# Shaping a minibinder against a Sel1 repeat protein

The target is a Sel1 repeat family protein from *Sulfuriferula nivalis*, or possibly one domain of it. The site is a largely helical surface near its C-terminus, and our binder has 94 residues in three helices. Every structure and outcome here comes from computer prediction, with nothing measured.

Target sequence: MGWTLTLYQQSATQGYAPAQFQLGIMYDFGKGVQQDYVKAMNWYQKAADQGIAGAQNNLGFIYAKGKGVPQDYIQAMKWYMLAVNNGFTPAMQNMQNIKQLGVAVENGI

Starting binder: MEELYRIARRLRRAHREKYRRRKRVLRRKRRRIRRSGDLSEEEREERLRKVERVEKFYDAMYDLMMDQFREIEESDDPEKILKKIKVIAMFLKL

Predicted structure:
Amino acid sequence: MGWTLTLYQQSATQGYAPAQFQLGIMYDFGKGVQQDYVKAMNWYQKAADQGIAGAQNNLGFIYAKGKGVPQDYIQAMKWYMLAVNNGFTPAMQNMQNIKQLGVAVENGI
Amino acid sequence: MEELYRIARRLRRAHREKYRRRKRVLRRKRRRIRRSGDLSEEEREERLRKVERVEKFYDAMYDLMMDQFREIEESDDPEKILKKIKVIAMFLKL
Repeated sequence: MGWTLTLYQQSATQGYAPAQFQLGIMYDFGKGVQQDYVKAMNWYQKAADQGIAGAQNNLGFIYAKGKGVPQDYIQAMKWYMLAVNNGFTPAMQNMQNIKQLGVAVENGI
Repeated sequence: MEELYRIARRLRRAHREKYRRRKRVLRRKRRRIRRSGDLSEEEREERLRKVERVEKFYDAMYDLMMDQFREIEESDDPEKILKKIKVIAMFLKL
């Protein structure tokens, strides 16, 4: 595990987006490192800026759940929509879930 | 290319109409809450805050989707436009 972390850190620091995405996952779930949502978000952001749709989706999820940041459904929707546009179709279900939350709140009024 | 833009304009029109309908529903709910004799002042205020939160959410979602339609209008790449149309259509589905 320490070898894997070192290799990903070296590649990610040099700007390799797949490694940045993998580091994001590692910090997001505490795989081989202590879980750290701030570090996860920072690495996901770098990968997402380079068009990694999985990272865009995972940023959306971070905002949708308020993992280490205040919950923000609008920011989540922006990242999810970008992920879908870049070919990560599963993010569409996440967008629909947020839409349905709004409808449910309206109906409860 | 013109067909894709027509499809996008139809979707935009449907989205705008859905949004206007939701705003009318919220206006009616707000009016009903304000006139209610069955609610305490605290209950009335709580429900009005919920209406405001839902309204802000619908307004933000409307603007987000209108940005997508604008991106279609500004694009001349038919593959990119088609992909956006599909995403928009899926999002607008009931």

All mutations are in the binder. Each mutant is built from and compared with the current lead, initially the starting design.

## Helix 2 and the target's methionines

Binder Phe57 lies against target Ile74, Ile98 and Gly102, Met61 meets target Met77, and Lys93, in the tail, has no steady partner. How would you classify p.Phe57Trp, p.Met61Lys and p.Lys93Leu together: enhancing, neutral or detrimental? Detrimental, by prediction. Trp57 shifts toward target Tyr73, Met77 and Lys99, while binder Tyr58 and Gln68 lose their hydrogen bonds. Lys61 still meets target Met77, where a charge may be unwelcome.

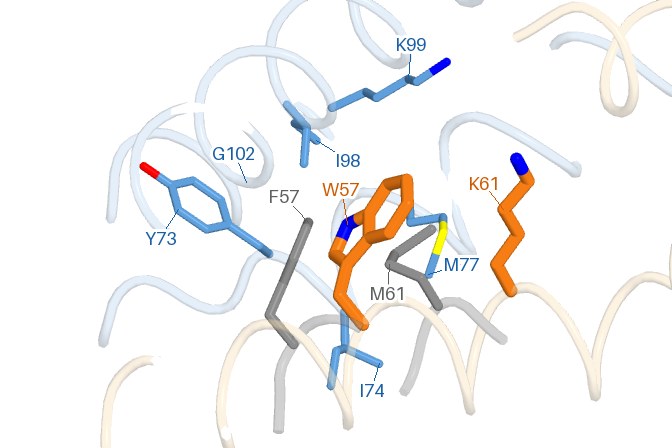
Binder p.Phe57Trp and p.Met61Lys near target Met77 and Ile98, with old side chains gray, new ones orange and target residues blue. Dashes in these pictures mark polar contacts in a single prediction; the discussion ignores those that don't recur across predictions.

Lys50 rests on target Ile109. Gln68 touches target Met81 and hydrogen-bonds to its Asn85, while Met90, in helix 3, meets target Met92. What's the verdict on p.Lys50Ile, p.Gln68Leu and p.Met90Asp? Neutral: predicted binding is about unchanged. The packing partners remain, but leucine cannot make the hydrogen bond, so losses and gains may be cancelling.

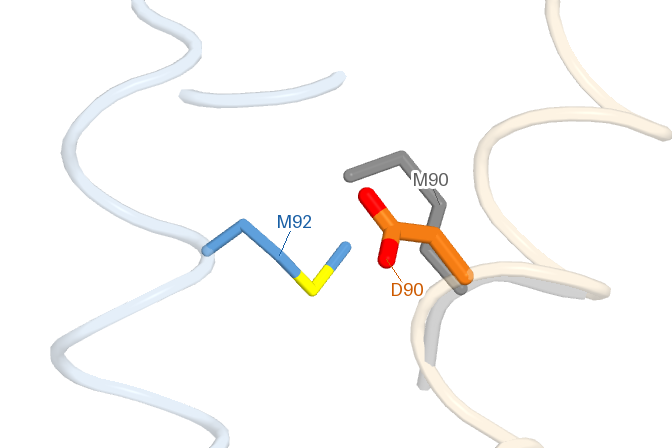
Binder p.Met90Asp beside target Met92.

Met61 and Leu64 both cover target Met77, and Leu64 also reaches target Met81. Which way do p.Met61Gln and p.Leu64Val shift affinity? Downward, in the model. Gln61 adds target Lys99 and Val64 adds target Lys78, but a polar amide and a shorter side chain probably cover the methionines less well.

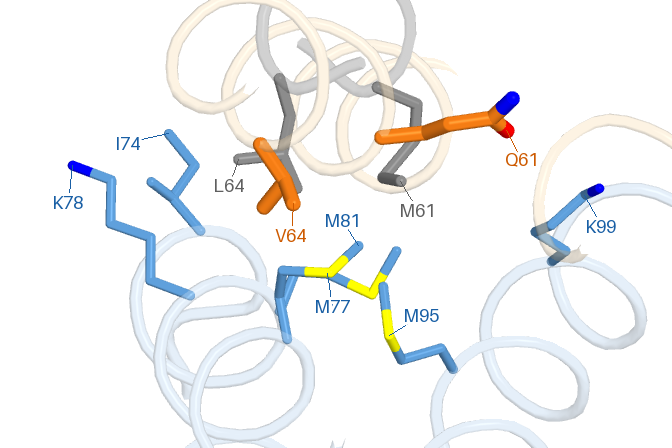
Binder p.Leu64Val and p.Met61Gln near target Met77 and Met81.

Lys29, in helix 1, hydrogen-bonds to the backbone of target Glu106 and touches its Ile109. Are p.Lys29Thr, p.Leu64Phe on the methionines, and p.Lys93Ile in the free tail tolerated? No, predicted affinity falls sharply. The model cannot place this binder reliably, so contacts offer no explanation. Threonine may be too short, or phenylalanine too bulky.

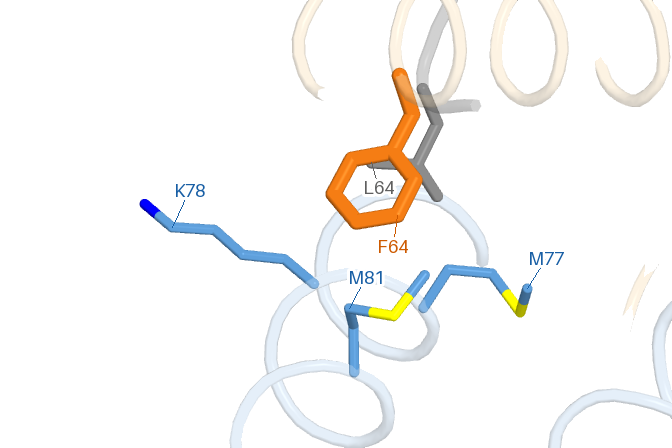
Binder p.Leu64Phe with target Met77, Lys78 and Met81.

Return to Lys50 on target Ile109 and Gln68 on target Met81 and Asn85. Would the binder fare better or worse with just p.Lys50Ile and p.Gln68Leu? Worse, the model suggests. Both keep their packing, but the hydrogen bond to target Asn85 is again missing, a plausible cost. The earlier neutral mutant differs only by p.Met90Asp, so that mutation appears to help in this background.

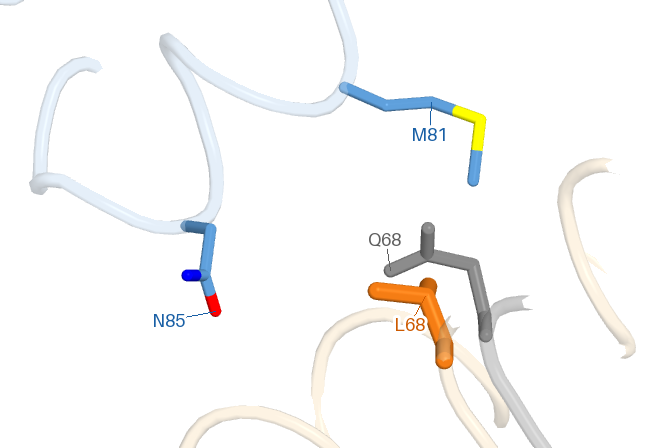
Binder p.Gln68Leu beside target Met81 and Asn85.

Next to Phe57 and its patch around target Ile98, Tyr58 hydrogen-bonds to target Glu106; farther along, Met65 touches target Met81. Are p.Phe57Leu, p.Tyr58Val and p.Met65Trp enhancing, neutral or detrimental? The prediction is detrimental. Leu57 keeps only target Ile98, Val58 loses contact, and Trp65 stays on target Met81. Poorer coverage of the patch may matter, though no mutation is isolated.

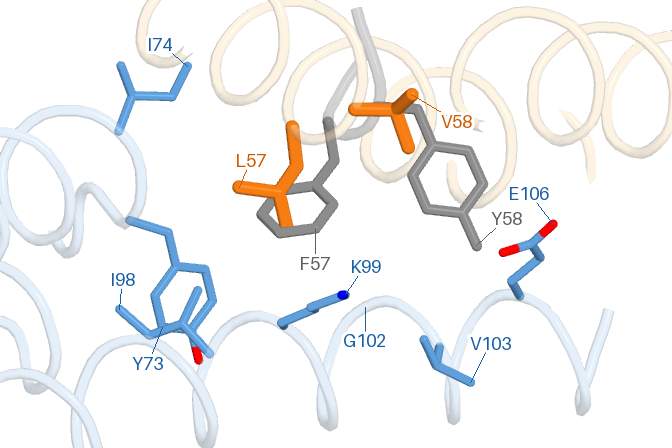
Binder p.Phe57Leu and p.Tyr58Val near target Ile98 and Glu106.

Phe91, in helix 3, nestles among target Met77, Met92, Met95 and Lys99. Leu26 touches target Glu106, and Leu64 covers target Met77 and Met81. What's the verdict on p.Leu26Lys, p.Leu64Ile and p.Phe91Leu? Unfavorable, with weaker predicted binding. Lys26 gains a salt bridge to target Glu106 and Ile64 keeps its partners, but Leu91 packs only against target Met95. The smaller side chain probably underfills this hollow.

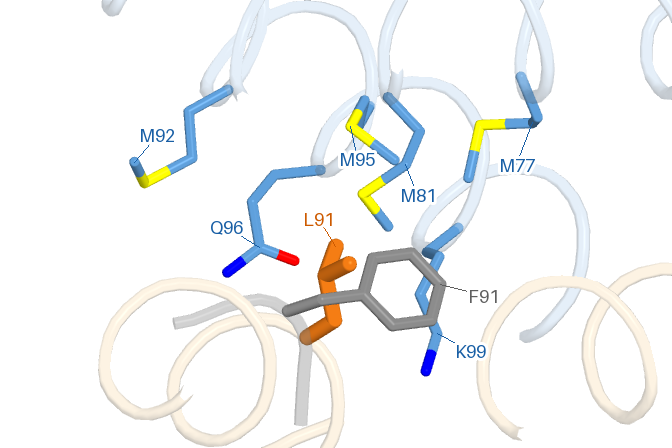
Binder p.Phe91Leu among target Met77, Met92 and Met95.

## The target's C-terminal end and the binder's tail

Val51 touches target Ile109, and Val54 sits against target Val105 and Glu106. In which direction do p.Val51Glu and p.Val54Ser move affinity? Steeply downward, by prediction. Neither new residue holds a steady contact, and binder Leu26, Lys29 and Lys50 lose packing too. Polar replacements seem to dissolve a small hydrophobic cluster.

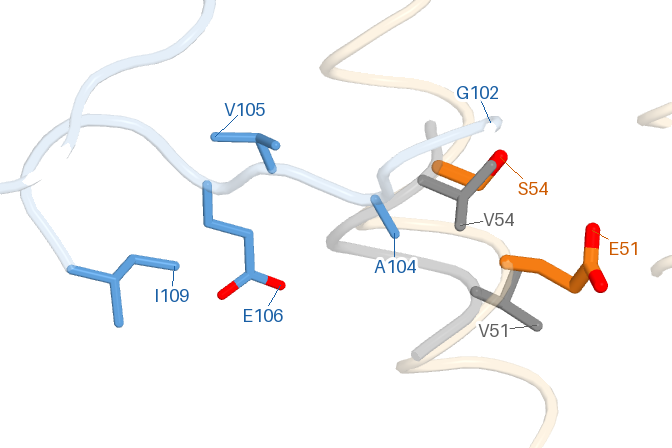
Binder p.Val54Ser and p.Val51Glu near target Val105, Glu106 and Ile109.

Val25 only grazes target Glu106, while Val51 rests on target Ile109. Are p.Val25Arg and p.Val51Leu tolerated without loss of affinity? Yes, and predicted affinity even improves. Arg25 forms a salt bridge with the glutamate, Leu51 keeps the isoleucine, and binder Arg47 now hydrogen-bonds to that isoleucine's backbone. Charge pairing and fuller hydrophobic coverage could both contribute. This mutant becomes the current lead.

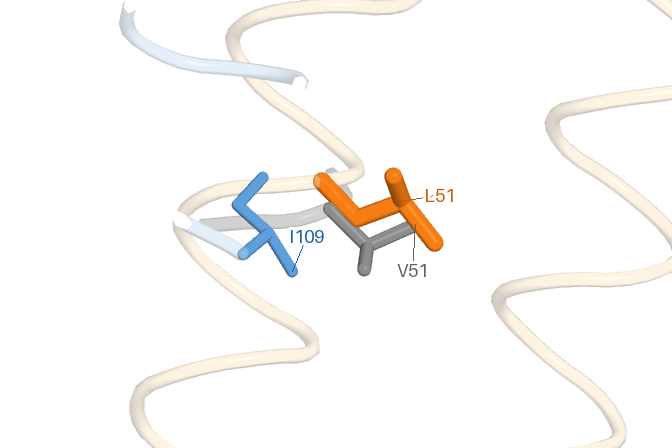
Binder p.Val51Leu beside target Ile109.

In this lead, Met65 just brushes target Met81, and Lys93 still lacks a partner. Better or worse after p.Met65Leu and p.Lys93Asn? Better, the model says. Leu65 remains peripheral, Asn93 lightly meets target Gln96 and Lys99, and some packing elsewhere disappears, so contacts explain little. Removing a positive charge near target Lys99 might contribute. Both mutations enter the current lead.

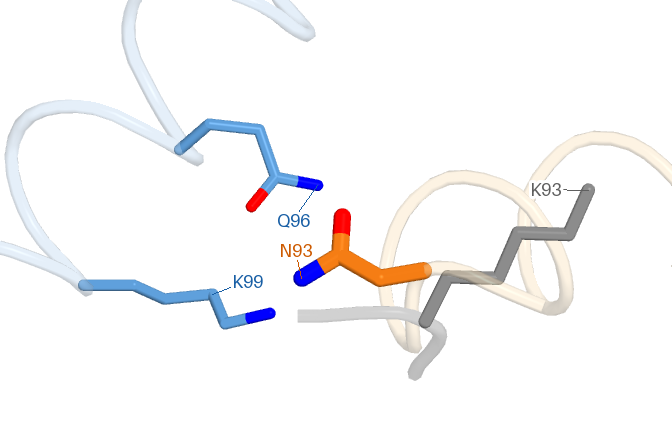
Binder p.Lys93Asn near target Gln96 and Lys99.

Lys29 lies along target Glu106 and bonds to its backbone, while Asn93 skims target Gln96 and Lys99. How would you classify p.Lys29Phe with p.Asn93Gln? Strongly detrimental, as computed. Phe29 hardly reaches the glutamate, Gln93 only grazes the lysine, and binder Val54, Phe57 and Phe91 each lose packing. Phenylalanine offers neither charge nor a side-chain hydrogen bond donor, which makes it the likelier culprit.

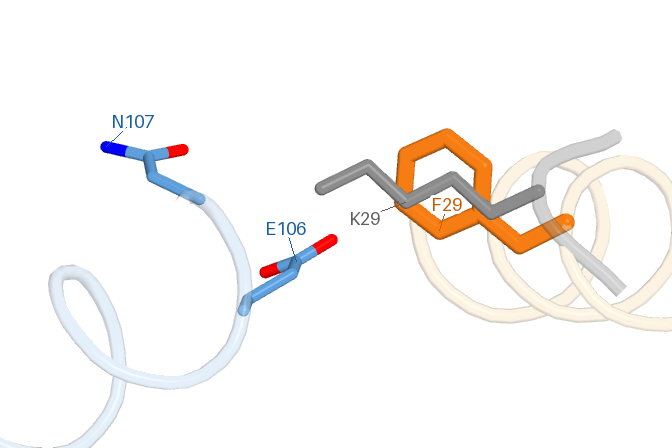
Binder p.Lys29Phe near target Glu106 and Asn107.

Tyr58 both leans on and hydrogen-bonds to target Glu106, and Asn93 has its light hold on target Gln96 and Lys99. What's the verdict on p.Tyr58Ala and p.Asn93Gly? Neutral, with similar predicted binding. Both positions lose contact, but binder Arg22 forms a salt bridge with the glutamate, perhaps compensating. The tyrosine's hydrogen bond looks dispensable here.

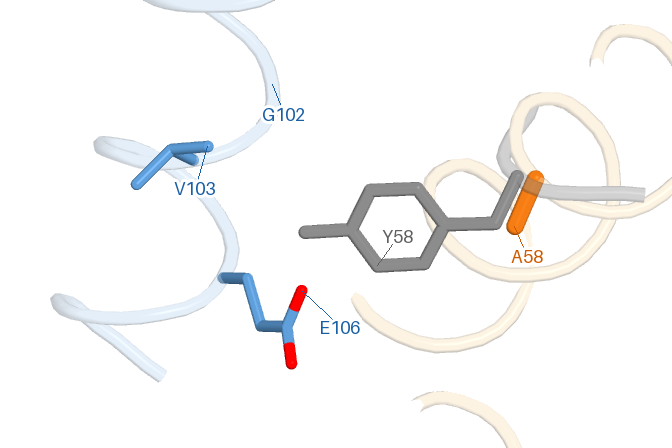
Binder p.Tyr58Ala near target Val103 and Glu106.

Take Tyr58 on target Glu106 again, with Leu65 at the edge of target Met81. Where do p.Tyr58Lys and p.Leu65Lys send affinity? Far downward, in the prediction. Lys58 scarcely touches the glutamate, Lys65 has no partner, and binder Met90 loses its backbone hydrogen bond to target Gln96. Since alanine at 58 is accommodated, I suspect the added charges, which find no salt bridges on the target.

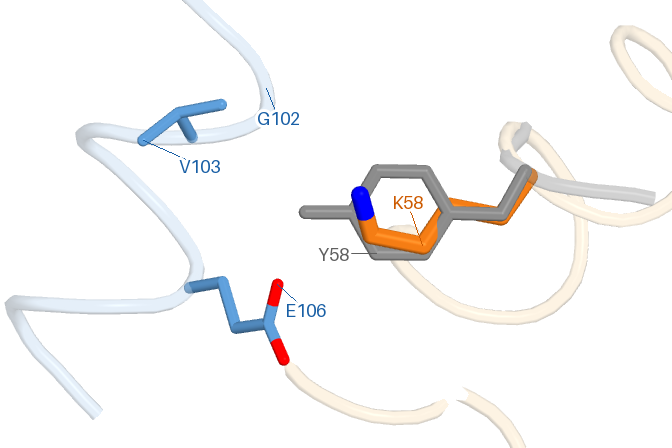
Binder p.Tyr58Lys near target Val103 and Glu106.

## Helix 3 and the hollow around target Met95

Phe91 fills the methionine-lined hollow, and Leu26 touches target Glu106. Are p.Leu26Val and p.Phe91Tyr tolerated? Yes, with predicted affinity about unchanged. Val26 draws back from the glutamate, while Tyr91 keeps all of phenylalanine's partners. Recall that leucine does not: the aromatic ring seems to be what fits.

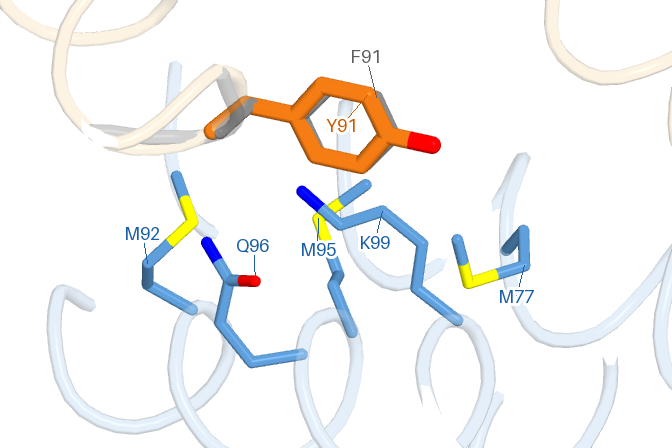
Binder p.Phe91Tyr among target Met77, Met92 and Met95.

Val87 touches target Val84, Met90 meets target Met92 and bonds through the backbone to its Gln96, and Lys50 rests on target Ile109. Would the binder hold on more tightly or more loosely after p.Lys50Ile, p.Val87Ile and p.Met90Asp? More tightly, by prediction. Ile50 and Asp90 keep the old contacts, Ile87 also reaches target Asn85, and binder Lys84 gains a hydrogen bond to that asparagine. The larger isoleucine may fit more snugly, and Asp90 has looked helpful before, but the credit is shared. This is now the current lead.

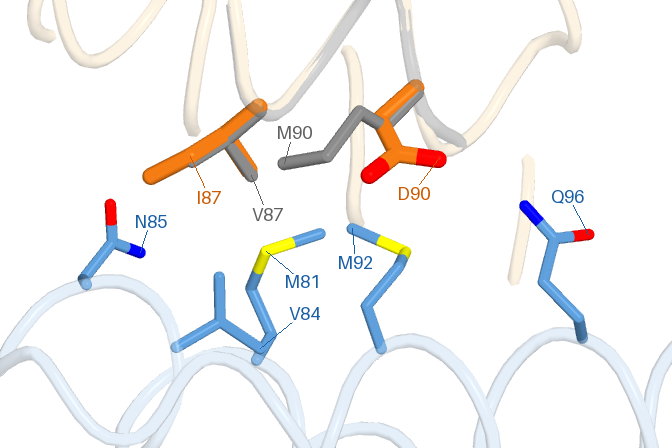
Binder p.Val87Ile and p.Met90Asp near target Val84, Asn85 and Met92.

## The rim and the patch around target Ile74

Lys23, Glu46 and Tyr62 have no steady contact with the target. Are p.Lys23Phe, p.Glu46Arg and p.Tyr62Lys enhancing, neutral or detrimental? Neutral, as modelled. The replacements also stay clear, which probably explains the result, although binder Lys29 loses a salt bridge and Phe57 some packing.

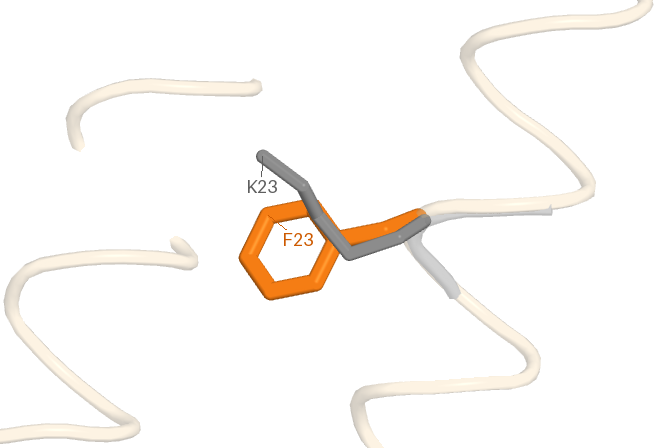
Binder p.Lys23Phe, with no target residue close enough to draw.

Ala60 sits against target Ile74, while Glu41 is off the interface. What's the verdict on p.Glu41Pro and p.Ala60Val? Unfavorable: predicted binding weakens. Val60 still meets the isoleucine and Pro41 touches nothing on the target, so contacts reveal little. Branched valine may crowd the spot, or proline may disturb helix 2.

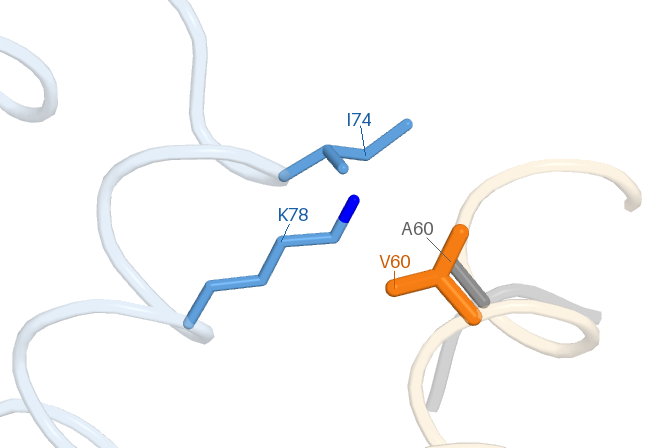
Binder p.Ala60Val near target Ile74 and Lys78.

Phe57 now lies against target Tyr73, Met77, Ile98 and Lys99, with Ala60 on target Ile74. Which way do p.Phe57Tyr and p.Ala60Gly shift affinity? Downward, the model predicts. Tyr57 hydrogen-bonds to the backbone of target Ile98 but leaves its Met77 and Lys99. Gly60 hardly touches the isoleucine, and the hydrogen bonds to target Asn85 vanish. The hydroxyl may reposition the ring, while glycine removes packing and can loosen a helix.

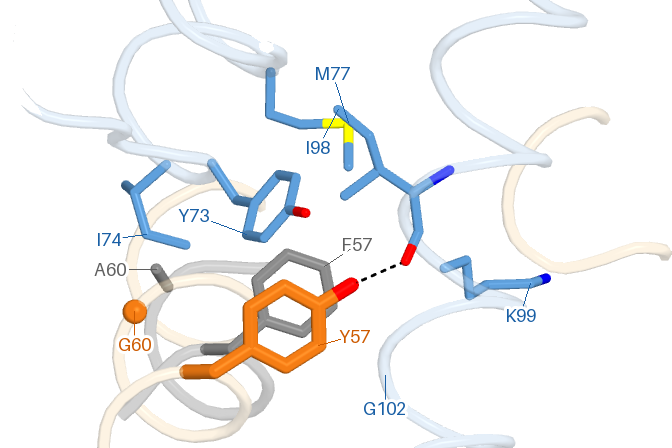
Binder p.Phe57Tyr and p.Ala60Gly near target Ile74 and Ile98.

Arg32 has no target partner, and Lys56 only brushes target Ile74. Are p.Arg32Ala and p.Lys56Arg tolerated? Yes, affinity is expected to stay about the same. Ala32 remains out of contact and Arg56 is equally marginal, so presumably little changes at the interface.

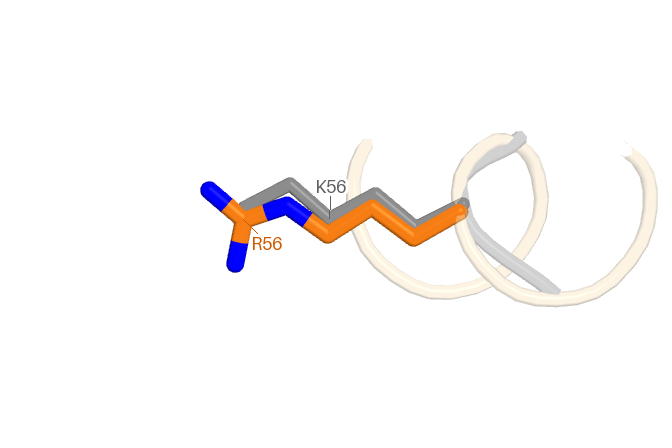
Binder p.Lys56Arg, with no target residue close enough to draw.

## What this target wants

The best design carries p.Val25Arg, p.Lys50Ile, p.Val51Leu, p.Met65Leu, p.Val87Ile, p.Met90Asp and p.Lys93Asn. Its interface is confidently modelled, and its predicted binding is far better than the start's.

Final binder: MEELYRIARRLRRAHREKYRRRKRRLRRKRRRIRRSGDLSEEEREERLRILERVEKFYDAMYDLLMDQFREIEESDDPEKILKKIKIIADFLNL

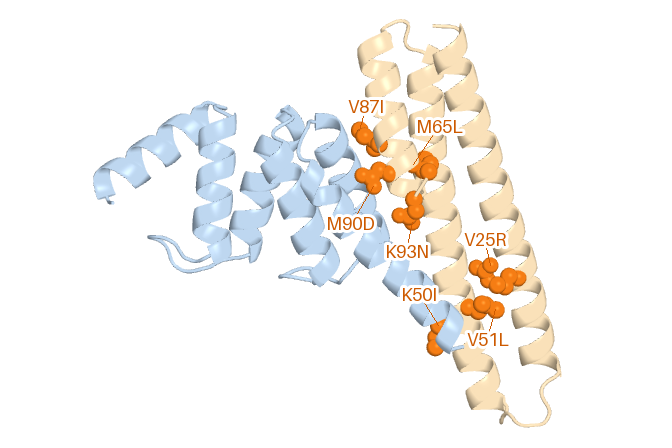
The final complex, with the target pale blue, the binder pale orange and the changed side chains as orange spheres.

Because mutations come in groups, most preferences for single positions are inferences. The predictions favor a hydrophobic center: binder Phe57 near target Ile98, little Ala60 against target Ile74, Met61 and Leu64 over the methionines, and an aromatic ring at 91 in the hollow around target Met95.

At the target's C-terminal end, they favor nonpolar binder residues at 51 and 54 against target Ile109 and Val105, with binder Arg25 and Lys29 pairing with target Glu106. Along the other edge, they favor binder Gln68 and Ile87 at target Asn85, Asp90 beside target Met92, and Asn93 near target Gln96.

They disfavor polar replacements in the hydrophobic patches, resizing binder Ala60, replacing Phe57, Leu64 or Lys29, and adding lysines at 58 and 65 together. An extra salt bridge or hydrogen bond does not appear to make up for poorer packing.